# A nanobody against a Rhodobacterales acetolactate synthase

The starting design was a nanobody that sat against the strands and neighboring loops of its target, an acetolactate synthase from Rhodobacterales (possibly a single domain of it).

Target sequence: MAPAPALYATTAVDAIRTPSGLTVTFHDVVTDAPGLGLAYRFRFVAPDLDPAADYVTTEADLVWLCHAFALPRLAEIGPAPDRIMISLADRPVPFGETAPEAVQFFEAYALQGTECVWQGF

Starting nanobody, numbered sequentially: QVQLVESGGGLVQAGGSLRLSCAASGRTSSLRGMGWFRQAQGKEREFVATIFRAGGDTYYTNSVKGRFTISRDDATNTVYLQMNSLKPEDTAIYYCAAQSGRGSAKIFSDESYDYWGQGTQVTVSS

In silico complex, binder last:
């Protein structure tokens, strides 16, 4: 669903400072239910994200965003999801597009109690 | 440290199907994702499809959406590309590729893929 020109105009979009020191802003939430069940996809933009960013450091930022940003907001979206996806990109990317020139990271987490838990295949 | 071996290429008539396989061996537990690129004669190598370890999310270039399906068998560390409704413009060398997460963060660019197979030819005749 497509809110959100108002997102730029109506929110005092507070920059979020991640543990690695990266400044990110919340872009939107996309919900879908691919073959693995209901996914809530929290998408963030970080214009300063480096193409050479260290994966370990960036993954730590993603799990932190899951805990600090996504978990508190799940009830406003709908029923408990099967997966929480956190994505970080240096620019907005239309959902479903690859955008090969964009710097992007994302990970999937399961909700276990009050924690985001990384879930392999 | 990771080896990728493709199989399943060949000659097929337009409208037909092929299934490509890519077996990964070595230190595969560090891989973040695996996918397929293709290179037609005289053209640059282009992204086709990828499947990521976490979440099992799949992504496709627009020209193959709805016709190609990528999948993974964790028990055998093998990724498949089921190619249906093939067209002559799908003719190319198809490369299996894998990313460790240490490369470029442009995750759909070939710059982010650390490991590459030898390639397998797919030829679609009209």
């Amino acid at each position: 669903m497509a809110p959100a020109p108002a997102l730029y105009a109506t929110t005092a979009v507070d920059a979020i400072r991640t543990p690695s020191g990266l400044t990110v802003t919340f872009h939107d939430v996309v919900t879908d239910a691919p073959g693995l069940g209901l996914a809530y996809r929290f998408r963030f933009v970080a214009p300063d994200l480096d193409p050479a960013a260290d994966y370990v450091t960036t993954e730590a930022d993603l799990v932190w965003l899951c805990h600090a940003f996504a978990l508190p907001r799940l009830a406003e979206i709908g029923p408990a999801p099967d997966r929480i996806m956190i994505s970080l990109a240096d620019r907005p990317v239309p959902f479903g597009e690859t955008a090969p020139e964009a710097v992007q990271f994302f990970e999937a987490y399961a909700l276990q109690g009050t924690e985001c838990v990384w879930q392999g295949f | 440290q990771v080896q990728l071996v493709e199989s399943g290429g060949g000659l097929v008539q337009a409208g037909g199907s092929l299934r490509l396989s890519c077996a990964a061996s070595g230190r595969t537990s560090s891989l973040r994702g695996m996918g397929w690129f293709r290179q037609a004669q005289g053209k640059e190598r282009e992204f086709v499809a990828t499947i990521f370890r976490a979440g099992g999310d799949t992504y496709y270039t627009n020209s193959v959406k709805g016709r190609f399906t990528i999948s993974r068998d964790d028990a055998t560390n093998t990724v498949y590309l089921q190619m249906n409704s093939l067209k002559p413009e799908d003719t190319a060398i198809y490369y299996c590729a894998a990313q460790s997460g240490r490369g470029s963060a442009k995750i759909f660019s070939d710059e982010s893929y650390d490991y590459w197979g030898q390639g397998t030819q797919v030829t679609v005749s009209s």

CDR2 and CDR3 converged on the target strand running from Q104 to A108, while CDR1 reached the target's helical Y55. All structures here are models, and every effect on binding was calculated rather than measured.

## CDR3 and the flanking CDR2 loop

The first candidate, F108A, cut back a CDR3 ring that rested on target loop residues T98 and P100. Predicted binding was weaker. No reliable pose emerged, but alanine probably left that surface uncovered.

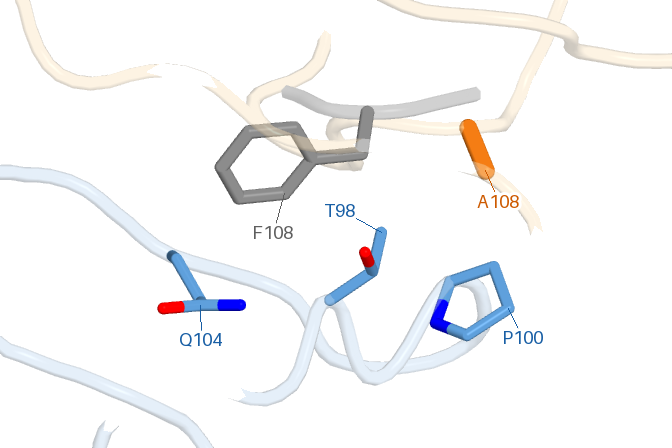
Binder F108A near target T98, P100 and Q104, with the old side chain gray, the new one orange and target residues blue. Only one of the repeated predictions is pictured each time, with dashes for its possible hydrogen bonds; a bond that most other predictions lack is treated as absent in the text.

G56Q in CDR2 came paired with S109Y in CDR3, where the old residues grazed target L36 and P100, respectively. The pair underperformed in silico. Its placement was uncertain, and neither substitution could be blamed individually.

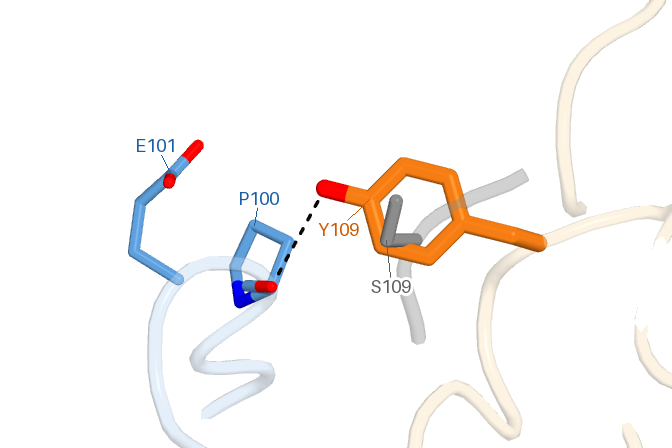
Binder S109Y beside target P100 and E101.

A105G removed a CDR3 methyl group that lay against target P51 and F105, from a residue whose backbone hydrogen-bonded to those of target P51 and Q104. The calculation favored it, and it became the incumbent. Glycine kept the hydrogen bonds and gave up the packing. Its flexibility may have eased the backbone pairing, though the contacts alone did not explain the gain.

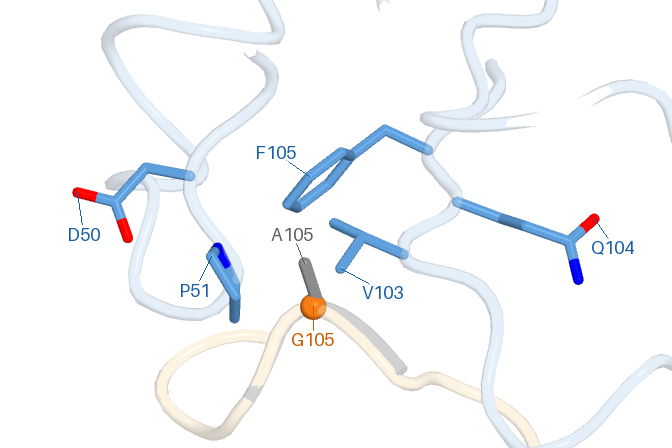
Binder A105G among target D50, P51, V103, Q104 and F105.

G101S and G105S put serines in place of CDR3 glycines, one brushing target Y55 and the other pairing with the target backbone. This candidate came out far behind in the prediction, without a dependable pose. Either serine might have restricted the loop's conformation.

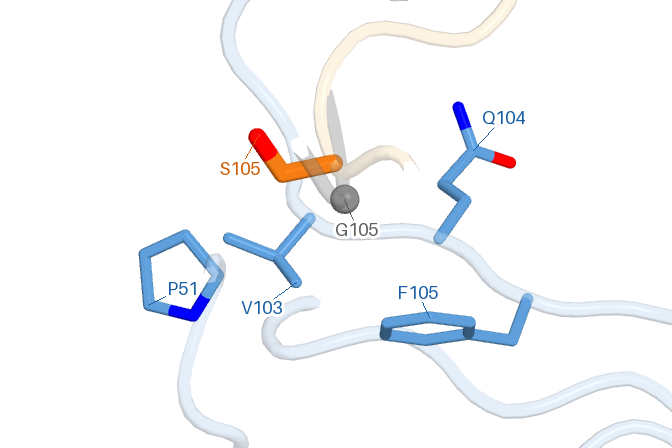
Binder G105S near target P51, V103, Q104 and F105.

A54W enlarged a CDR2 alanine lying against target F106 and E107, while S104L enlarged a CDR3 serine that skimmed target P51. Predicted binding was much weaker. The complex could not be modelled with confidence; crowding at either site was a plausible cause.

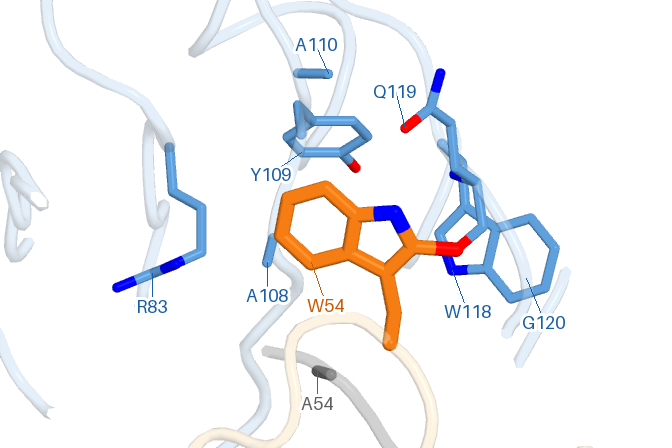
Binder A54W with target R83, A108, W118 and their neighbors.

F108W expanded the CDR3 ring that, in the incumbent, contacted target T98, P100 and Q104. It was strongly disfavored by the calculation and gave no trustworthy pose. With alanine also behind, the site seemed to suit a ring of phenylalanine's size and shape.

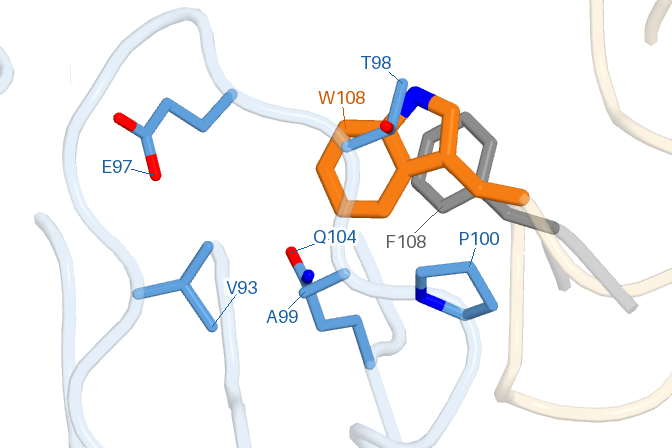
Binder F108W against target E97 through P100, V93 and Q104.

G105R placed a long, charged side chain on the CDR3 residue paired with target P51 and Q104. The prediction was essentially unchanged, so glycine stayed. Arginine preserved the backbone bonds and lay against target P51, A53, V103 and F105, while binder R32 gained a hydrogen bond to the backbone of target F106. There was evidently room for a side chain, but the added contacts brought no net benefit.

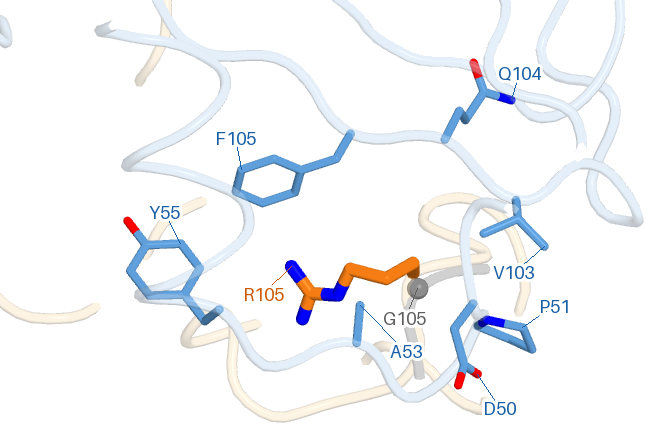
Binder G105R near target P51, A53, Y55, V103 and F105.

K106A truncated a CDR3 lysine that leaned on target E101 and V103 and formed a salt bridge with the glutamate. It was predicted to diminish binding sharply. No pose was well defined, but losing both the charge pair and the aliphatic packing was the likely cost.

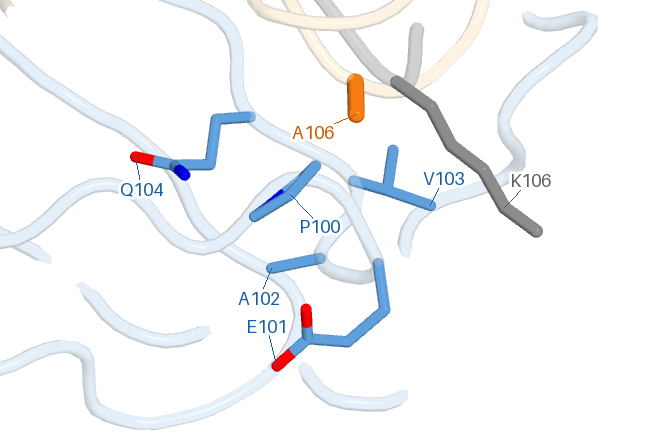
Binder K106A alongside target P100 through Q104.

## The charged contacts of CDR1 and CDR2

R32N replaced the CDR1 arginine that, in the incumbent, rested on target Y55 and formed a salt bridge with target E59. It came out behind in the prediction. Asparagine still touched Y55 and hydrogen-bonded to it, but the salt bridge disappeared, as did binder K106's packing on target E101. A neutral amide was apparently a poor exchange for a positive charge near target E59 and E107.

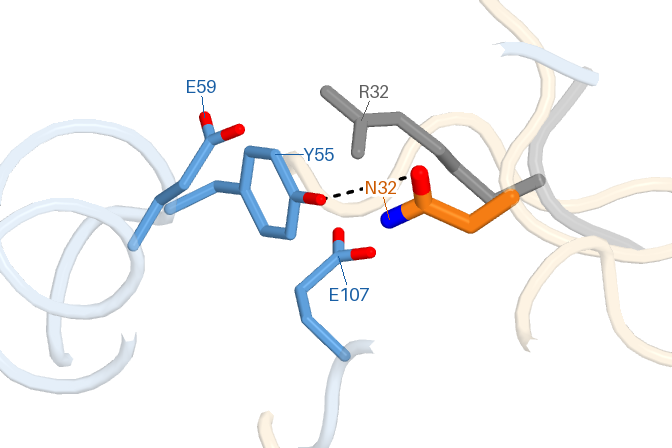
Binder R32N near target Y55, E59 and E107.

D57E lengthened the CDR2 partner in a salt bridge with target R41, and F108Q made polar the CDR3 position covering target T98, P100 and Q104. Together they underperformed badly in silico, with no convincing pose. Losing the ring was a reasonable suspect given the earlier substitutions there, but the glutamate's effect was not isolated.

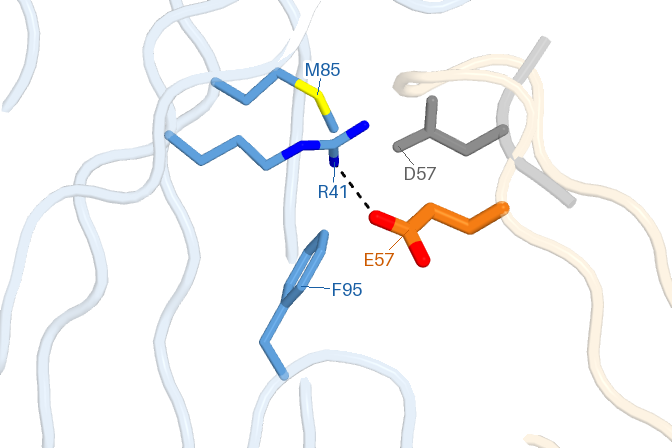
Binder D57E near target R41, M85 and F95.

R32S returned to the CDR1 arginine spanning target Y55 and E59. The calculation disfavored it. Serine made no persistent contact with the target, again suggesting that the position needed reach and positive charge.

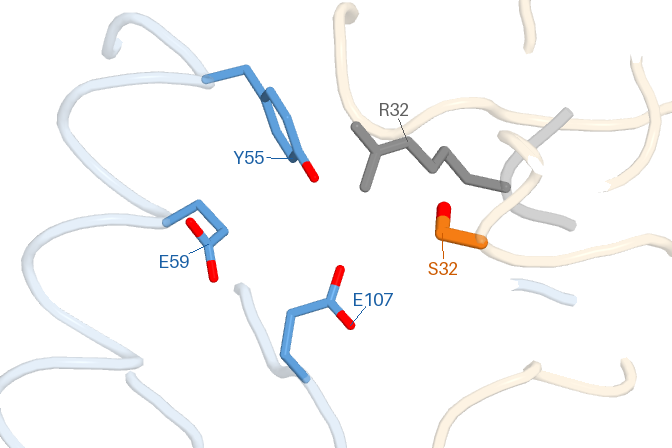
Binder R32S opposite target Y55, E59 and E107.

## The strand face and its surrounding loops

G55L added a side chain at a CDR2 glycine that only brushed target L36, R83, A108 and Q119. It was predicted to boost binding and became the incumbent. Leucine settled against target P34, R83, M85 and A108, probably covering nonpolar surface that glycine had left bare. Elsewhere, binder Y59 gained packing on target G96, E97 and T98, while binder F47 left T98 and binder K65 lost its hydrogen bond to the G96 backbone.

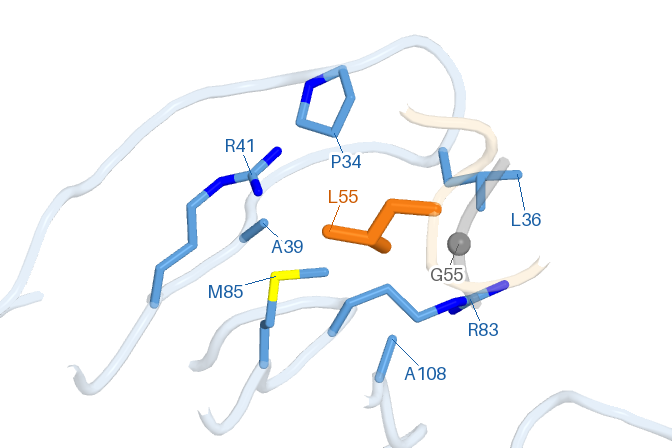
Binder G55L among target P34, L36, A39, R41, R83, M85 and A108.

R32K and R53A were made together. The CDR1 arginine now touched target Y55 and formed salt bridges with E59 and E107, and the CDR2 arginine lay on target W118 and G120. The pair outperformed the incumbent in silico and replaced it. Lysine packed against Y55 and E107, hydrogen-bonding to the former and keeping the salt bridge to the latter. Alanine met target G120 and F121, and binder L31 also reached F121, although binder K106 stopped packing on target E101. Retaining the charge while clearing space near F121 may have helped, but the credit could not be divided.

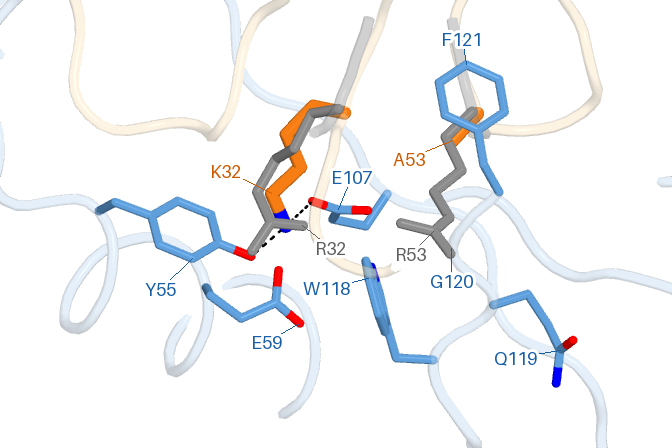
Binder R32K and R53A with target Y55, E59, E107 and W118 through F121.

G105N introduced an amide at the CDR3 glycine still paired with target P51 and Q104. Predicted binding was weaker. Asparagine kept those bonds, touched P51 and added hydrogen bonds to the backbone of target D50 and A53, while binder K32 lost its packing on target E107. The new bonds may not have repaid the cost of stripping water from the amide, though the contacts gave no clear answer.

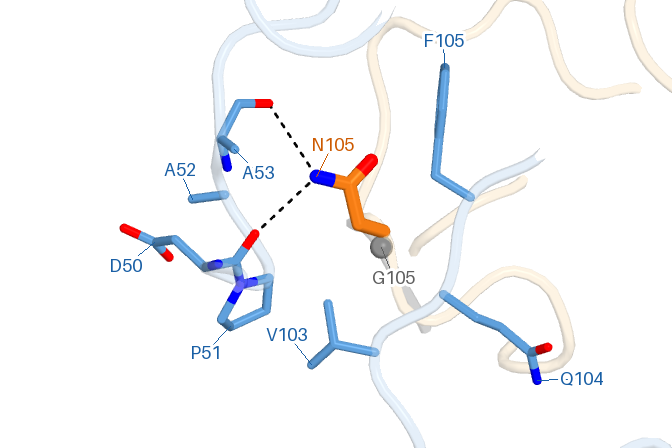
Binder G105N near target D50 through A53 and V103 through F105.

G56Y put an aromatic ring on a CDR2 glycine that had no consistent target contact in the incumbent. It came out ahead in the prediction and was kept. Tyrosine lay against target L36 and F121, probably extending the hydrophobic patch beside binder L55. The earlier glutamine here was no clean comparison, since it had come with S109Y.

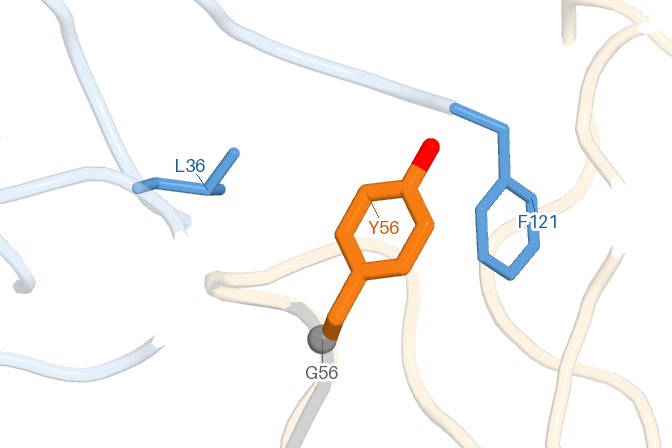
Binder G56Y with target L36 and F121.

## What this target wants from a binder

The best design carried R32K, R53A, G55L, G56Y and A105G. Its interface was confidently modelled, and its predicted binding was far stronger than the start's.

Its sequence: QVQLVESGGGLVQAGGSLRLSCAASGRTSSLKGMGWFRQAQGKEREFVATIFAALYDTYYTNSVKGRFTISRDDATNTVYLQMNSLKPEDTAIYYCAAQSGRGSGKIFSDESYDYWGQGTQVTVSS

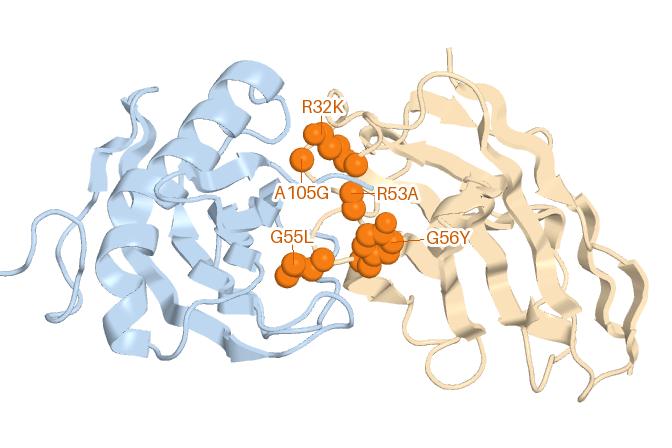
The whole final complex, with the target pale blue, the binder pale orange and side chains that differ from the start as orange spheres.

The predictions favored hydrophobic coverage by CDR2: leucine at binder position 55 over the target's M85 and A108, and tyrosine at 56 against its L36 and F121. Binder F52, A54 and I107 covered target F106 in the best design, although none was varied alone.

They also favored a long, positive side chain at binder 32 facing target E107 or E59, and lysine at binder 106 facing target E101. Lysine at 32 was supported only together with alanine at 53. Binder D57 retained its salt bridge with target R41.

In CDR3, the calculations preferred phenylalanine at 108 against target T98, and glycine, or equally arginine, at 105, pairing with the backbone of target P51 and Q104. They argued against shrinking or enlarging binder F108, removing the charge at 32 or 106, and using asparagine at 105, where extra hydrogen bonds still gave weaker predicted binding.